# Substitutions in a nanobody against the protease Prp

A methionine, with an isoleucine beside it and lysines around it, marks this site on Prp, the ribosomal processing cysteine protease of Bacillota. The site is mostly strands, so a binder faces a sheet where hydrophobic and charged side chains lie side by side. All structures and binding outcomes here come from computation, not experiment.

Target sequence: MIKVQIKRNNKYITQIKIKGHAQFGEYGKDLVCAGVSAVATGICNTLAKKGFLEEKKCAIILKNGNIMIDVYENDEVMQVILETLVISLESFTEDYHQYIKITYEEE

Starting nanobody: QVKLQESGGGLVQPGGSLRLSCASSVPLSSLVSIGWYRQAPGKQRELVAGINYLGLIKYADSVKGRFTISRDDAKNTVFLQMNSLTTEDTAVYYCNADLLDLIGDDDYWGQGTQVTVSS

Predicted structure:
């Protein structure tokens, strides 16, 4: 199962974690893993191309197939990019709830 | 498994200072991030300060300029220096660490230490 944790402060996204998506076997699970990887990679590349990593406004941490995007200085464009990732991941839960779970925390 | 032990809480008057410590059972360099959360009675737990393995630091807006997070890698310990305390800072303060592992939840929490600011 893919686990997604989204942390917010006053509605702004402060952290996104995506874990457990590197599994093969069941067709629906492989499809969700491929989709999540494609969306997450695109969003992370967009953050880098916009300069947010170089400017140290956010950090992207990749470990053992897990992804963490951590926000250190907020930016309006960054929030649109991050919200796009959240909405994309939520779309998977509508049809594939047995393969992906999203949790939300206020901090 | 990471074990975190907080210390340094207590009773202090408004305007006073306290320094919290969080001892880690593992090297701090093996953690993705480590920091402090607090929870006042009847309120949700909130982030106070965090530091990641790259040395990037974030603070809650309510503590910026008053609180300072730091780490001592040789002692496997993270500190929170709390200055200019107000009654709004009264809470249980928790240390939290993240490893971003594949298995289970990768957030580790200490037992908490009480900070009470009252005249």
């Amino acid at each position: 199962m893919i686990k997604v944790q989204i942390k917010r402060n006053n509605k702004y996204i402060t952290q996104i974690k995506i874990k457990g998506h590197a599994q093969f076997g069941e067709y629906g699970k492989d499809l969700v893993c491929a989709g999540v990887s494609a969306v997450a990679t695109g969003i992370c590349n967009t953050l880098a191309k916009k300069g947010f990593l170089e400017e140290k406004k956010c950090a992207i941490i990749l470990k053992n197939g897990n992804i963490m995007i951590d926000v250190y200085e907020n930016d309006e464009v960054m929030q649109v990019i991050l919200e796009t990732l959240v909405i994309s991941l939520e779309s998977f839960t509508e049809d594939y709830h047995q393969y992906i779970k999203i949790t939300y925390e206020e901090e | 498994q990471v074990k975190l032990q907080e210390s340094g809480g207590g009773l202090v008057q408004p305007g006073g200072s306290l320094r919290l410590s969080c001892a880690s059972s593992v090297p701090l360099s093996s953690l993705v991030s480590i920091g402090w959360y607090r929870q006042a009675p009847g309120k949700q737990r909130e982030l106070v300060a965090g530091i990641n393995y790259l040395g990037l630091i974030k603070y809650a807006d309510s503590v910026k300029g008053r609180f300072t997070i730091s780490r001592d890698d040789a002692k496997n310990t993270v500190f929170l220096q709390m200055n200019s305390l107000t009654t709004e800072d009264t809470a249980v303060y928790y240390c939290n660490a993240d490893l971003l592992d594949l298995i289970g939840d990768d957030d580790y929490w200490g037992q908490g230490t009480q900070v009470t600011v009252s005249s």

Residues are numbered sequentially along each chain, not by an antibody scheme, and every substitution is in the binder. At the start, binder V32 in CDR1 and L100 in CDR3 cover target I61 and M68. CDR2 meets target Y72, binder D98 and D107 form salt bridges with target K17, and the framework reaches target K7 and E107.

1. The first design makes L100Y in CDR3. Judged against the starting nanobody, its predicted hold on the target is looser. The leucine sits among target K17, K19, I61, N66, I67 and M68, with a backbone hydrogen bond to N66. With tyrosine, the binder cannot be placed reliably, perhaps because the larger ring does not fit. The starting sequence stays.

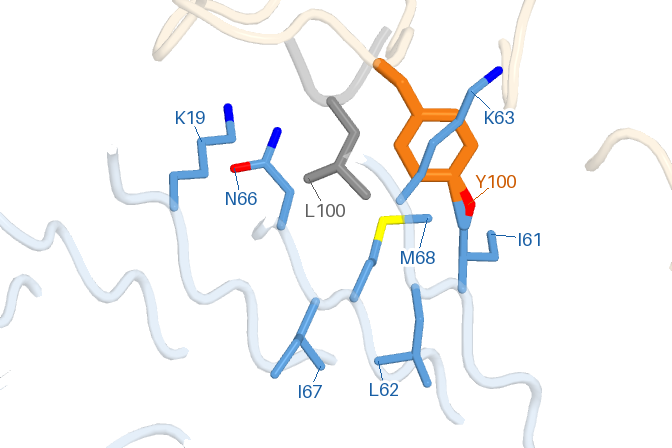
L100Y near target I61, K63, N66 and M68, with the old side chain gray, the new one orange and target residues blue. Each close-up shows one of several predicted models, with close polar atoms joined by dashes; the text goes by what most predictions agree on, which may be fewer bonds.

2. This design combines V32T in CDR1, N52F in CDR2, and L100K and D105Q in CDR3. In silico, its affinity declines steeply relative to the start, and it is dropped. No dependable binding arrangement emerges. Threonine and lysine bring polarity and charge to positions that covered target I61 and M68, while phenylalanine cannot supply asparagine's hydrogen bond to target Y72. Any of these could contribute.

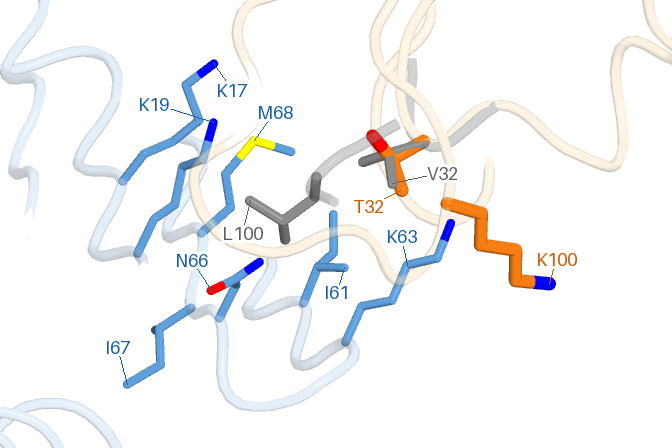
L100K and V32T, laid onto the earlier design's pose, near target K17, I61 and M68.

3. The substitution is L56M in CDR2. Predicted binding of the target improves. Leucine rests against target K56 and Y72, and methionine keeps both while also reaching target A59, probably because it is longer and more flexible. Elsewhere, binder Q44 gains contact with target E106, and binder D106 with target K19. This becomes the best design so far.

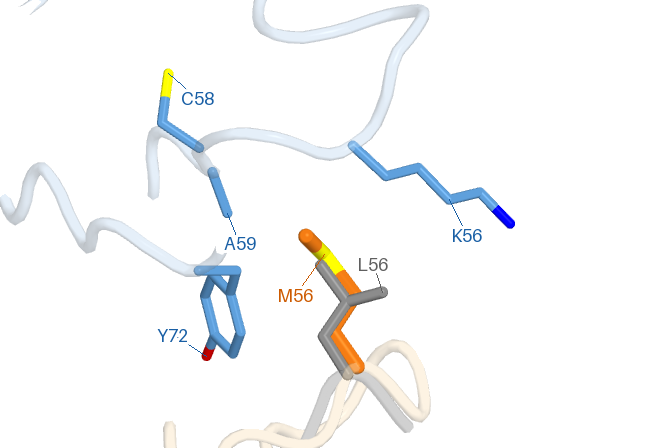
L56M beside target K56, C58, A59 and Y72.

4. CDR3 receives L100Y, I103L, D105M and D106Y. Against the best design so far, the modelled hold is much looser, and the set is discarded. The complex is too uncertain to read new contacts from. Besides replacing the closely surrounded L100, the design removes the charge that pairs binder D106 with target K17 and K19. Binder I103 and D105 had little contact to lose.

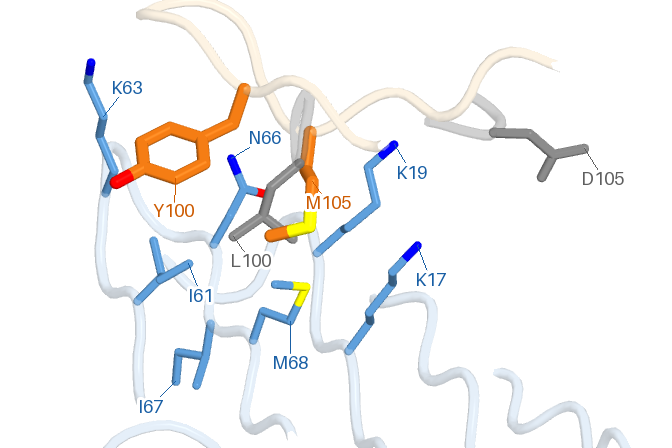
L100Y and D105M with target K17, K19, I61 and M68.

5. Here V32Q in CDR1 joins D98W, L99Y and D105E in CDR3. Computed affinity falls far below that of the best design so far, so none is kept. Glutamine still meets target I61 but not M68. Tryptophan lies against target K17 and M68 without aspartate's salt bridge, and position 99 loses its backbone hydrogen bond to target K63. Binder L100 also parts from target K17 and I61, suggesting that bulky neighbours unseat it.

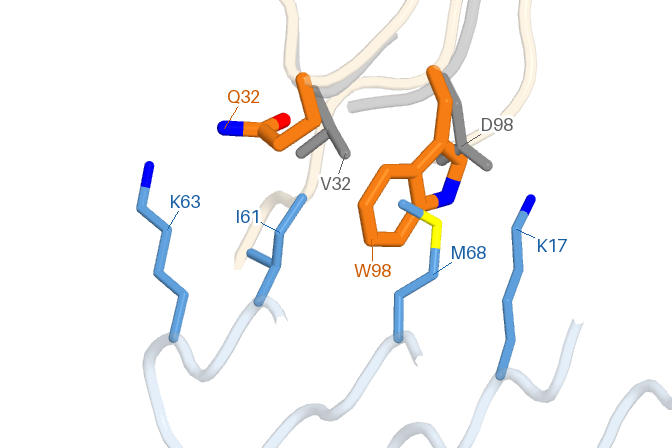
V32Q and D98W with target K17, I61, K63 and M68.

6. This design pairs S33V in CDR1 with L102F in CDR3. Binding is predicted to improve. Serine had no steady partner, whereas valine lies against target M68, a natural match of nonpolar side chains. Phenylalanine settles against target Q23, which leucine only grazed. Binder D98 gains contact with target M68, while binder Q44 leaves target E106. Either substitution could account for the gain, and both are carried forward.

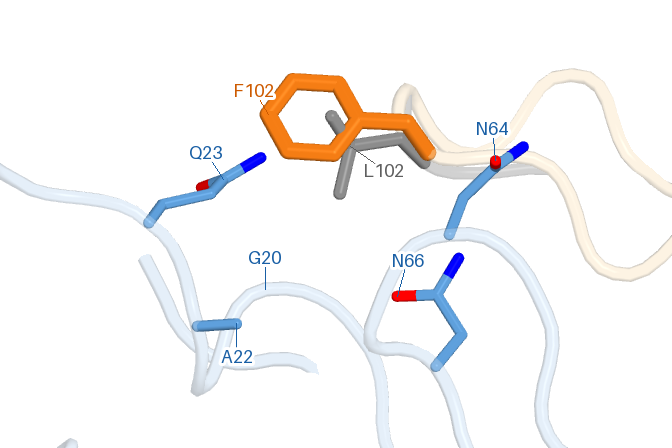
L102F near target G20, A22, Q23, N64 and N66.

7. N52K in CDR2 comes with L99F, F102H and D106N in CDR3. The predicted grip is far looser than in the best design so far, which stays. The model finds no convincing placement. Lysine replaces the asparagine bonded to target Y72, and D106N removes salt bridges to target K17 and K19. Both make the binder more positive, which may suit this lysine-rich surface poorly.

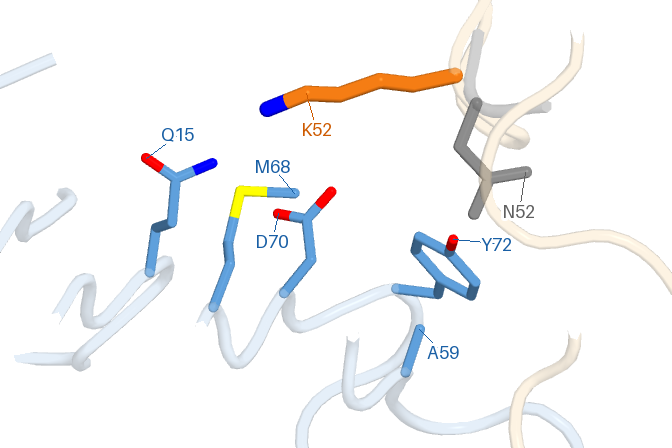
N52K near target A59, M68, D70 and Y72.

8. L100Y is made alone, now in the binder carrying M56, V33 and F102. In silico, affinity drops sharply relative to the best design so far. Of leucine's broad set of target partners, tyrosine keeps only K63. Binder V33 leaves target M68, and even framework contacts with target K7 and E107 are lost, as though the ring props the interface open. Leucine is retained.

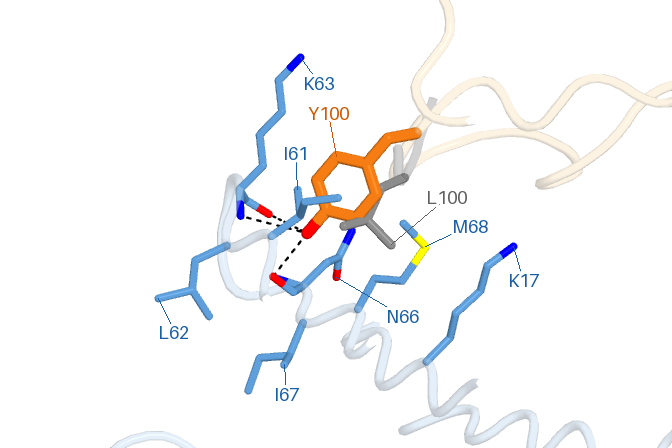
L100Y among target K17, I61, K63, N66 and M68.

9. S30H in CDR1 accompanies L99N, F102N and D106S in CDR3. Modelled binding improves. Position 30, formerly just brushing target K63, now makes a backbone hydrogen bond to it, and position 99 keeps its own. Position 102 exchanges contact with target Q23 for a backbone hydrogen bond to target K19. Serine 106 also hydrogen-bonds to that lysine, replacing aspartate's salt bridges, and binder Q44 returns to target E106. The new polar contacts plausibly outweigh those lost. The whole set is carried forward.

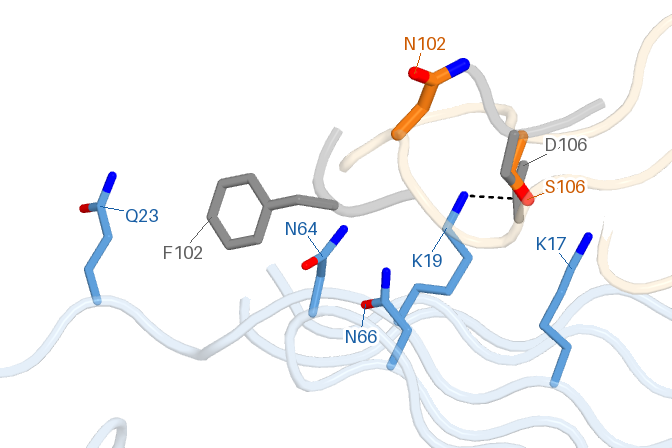
F102N and D106S with target K17, K19, Q23 and N66.

10. This design makes V33S in CDR1 and N99D, L100I and D101E in CDR3. Judged against the best design so far, its computed hold is much weaker, and it is set aside. Serine only skims target M68. Position 99 loses its bond to target K63, and glutamate keeps the salt bridge there but not the hydrogen bond to target N64. Isoleucine loses nearly all of leucine's contacts, while binder I103 takes up target I61 and N66, suggesting a rearranged loop.

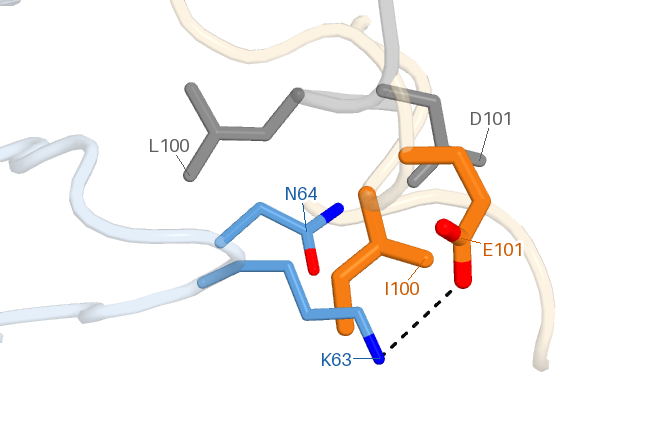
L100I and D101E near target K63 and N64, with the old binder laid onto the new pose.

11. Y53H and I57Y in CDR2 are combined with D98Y and S106R in CDR3. Predicted affinity declines greatly, leaving the best design so far in place. Contacts at 53 and 57 hardly change. Tyrosine 98 trades a salt bridge with target K17 for a hydrogen bond and packing. Arginine loses serine's bond to target K19, possibly through charge repulsion. Binder D105 pairs with that lysine instead, but binder V33 and L47 lose target M68 and E107, respectively.

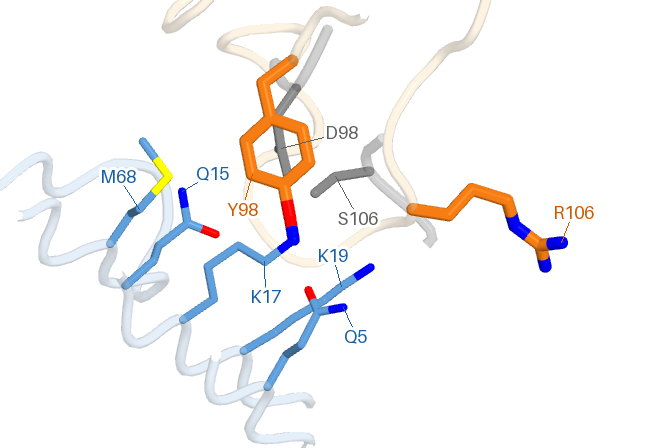
D98Y and S106R near target K17, K19 and M68.

12. The substitutions are V32A in CDR1, N52V and I57F in CDR2, and N102F in CDR3. Computed binding deteriorates severely, and none is kept. Alanine offers target I61 and M68 less surface, and the asparagines bonded to target Y72 and K19 are both replaced. Without a trustworthy complex, the contacts cannot show which change matters.

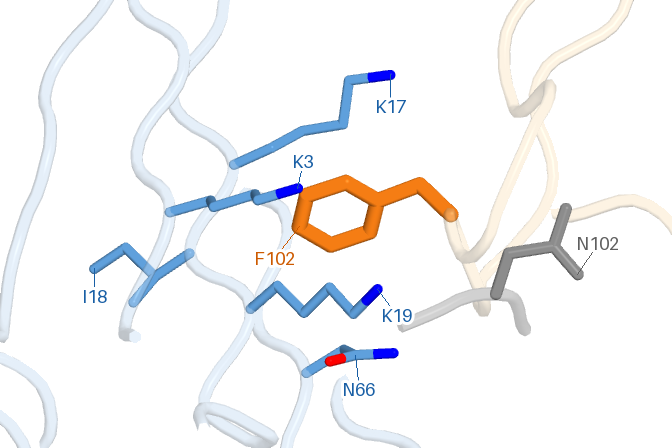
N102F near target K3, K17, K19 and N66.

13. V33L in CDR1 and N52S in CDR2 join D101N and G104L in CDR3. The expected hold is far looser than that of the best design so far, which stands. The binder's position is unresolved. D101N removes the charge paired with target K63, and serine may be too short to reach target Y72. The leucines could crowd target M68 and the backbone bond from binder G104 to target K19.

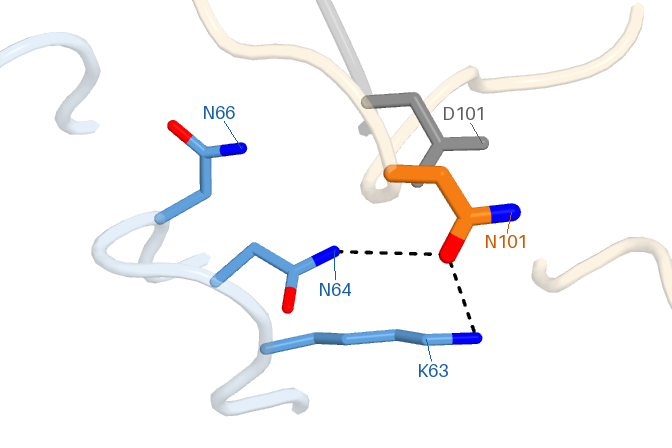
D101N beside target K63, N64 and N66.

14. This design makes only N52V in CDR2. In silico, affinity falls steeply from the best design so far. Asparagine both leans on target Y72 and hydrogen-bonds to it, whereas valine gives no credible complex. Valine is similar in size but branched and nonpolar, so the amide's shape and bonding probably matter. Asparagine stays, and its replacement may also have contributed in designs 2, 7, 12 and 13.

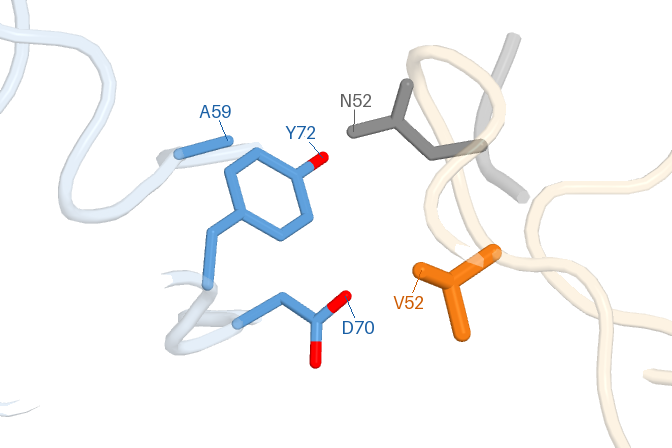
N52V beside target A59, D70 and Y72.

15. The substitution is D105S in CDR3. Predicted binding remains comparable. Aspartate and serine alike make only glancing contact with target K19, so this charge seems to add little. Binder L100 regains contact with target I67 without evident benefit, and the best design so far keeps D105.

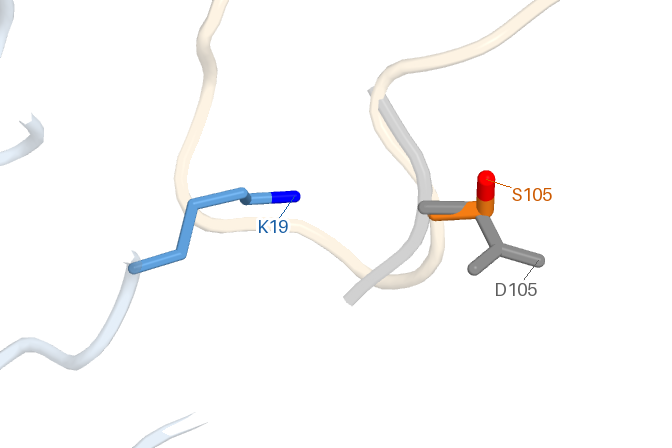
D105S near target K19.

16. Y53R in CDR2 comes with L100A, D101R and N102D in CDR3. Against the best design so far, the modelled hold is much looser, and the set is dropped. Position 53 loses target I61, and alanine merely brushes target K63. Arginine 101 gives up the salt bridge to that lysine and may repel it, while position 102 loses its bond to target K19. The whole binder shifts, shedding contacts with target M68, E106 and E107.

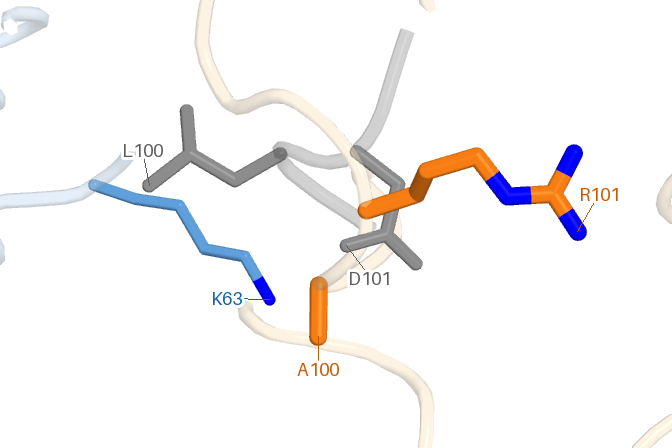
L100A and D101R near target K63, with the old binder laid onto the new pose.

The best design overall is design 9, which differs from the start by S30H, S33V, L56M, L99N, L102N and D106S. It is predicted to bind far better than the starting nanobody, and its interface is modelled with confidence.

Final sequence: QVKLQESGGGLVQPGGSLRLSCASSVPLSHLVVIGWYRQAPGKQRELVAGINYLGMIKYADSVKGRFTISRDDAKNTVFLQMNSLTTEDTAVYYCNADNLDNIGDSDYWGQGTQVTVSS

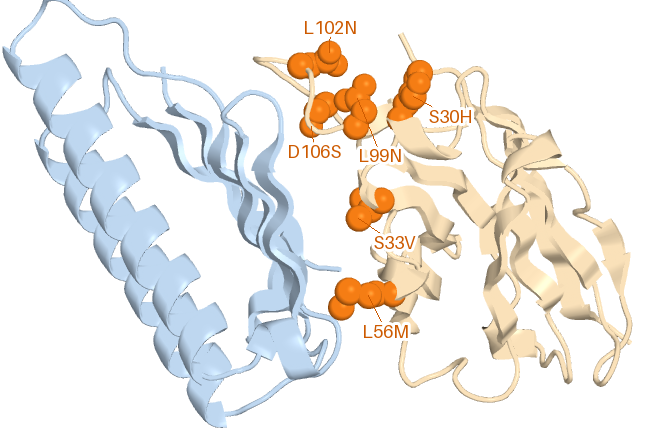
The final complex, with the target pale blue, the binder pale orange and side chains that differ from the start as orange spheres.

For this target, the predictions favor a closely fitted hydrophobic centre, with binder L100, V32 and V33 over the patch formed by target I61 and M68, and binder Y53 alongside. Around target Y72, they favor asparagine at binder position 52 and methionine at 56, with binder K58 pairing with target D70. The preferences at 52, 56 and 100 are the best supported, because single substitutions test them.

Around that centre, the predictions favor compact acidic or polar residues facing the target's lysines: binder D98 at K17, binder D101 at K63, and binder N102, G104 and S106 hydrogen-bonding to K19. Binder H30 and N99 add backbone bonds to target K63. These preferences rest on combined substitutions, so individual shares are uncertain, while binder position 105 accepts either aspartate or serine. The changes to avoid, as modelled, are tyrosine at 100 and valine at 52 and, less certainly, other replacements at those positions, large aromatics at 98, and added positive charge facing the lysines.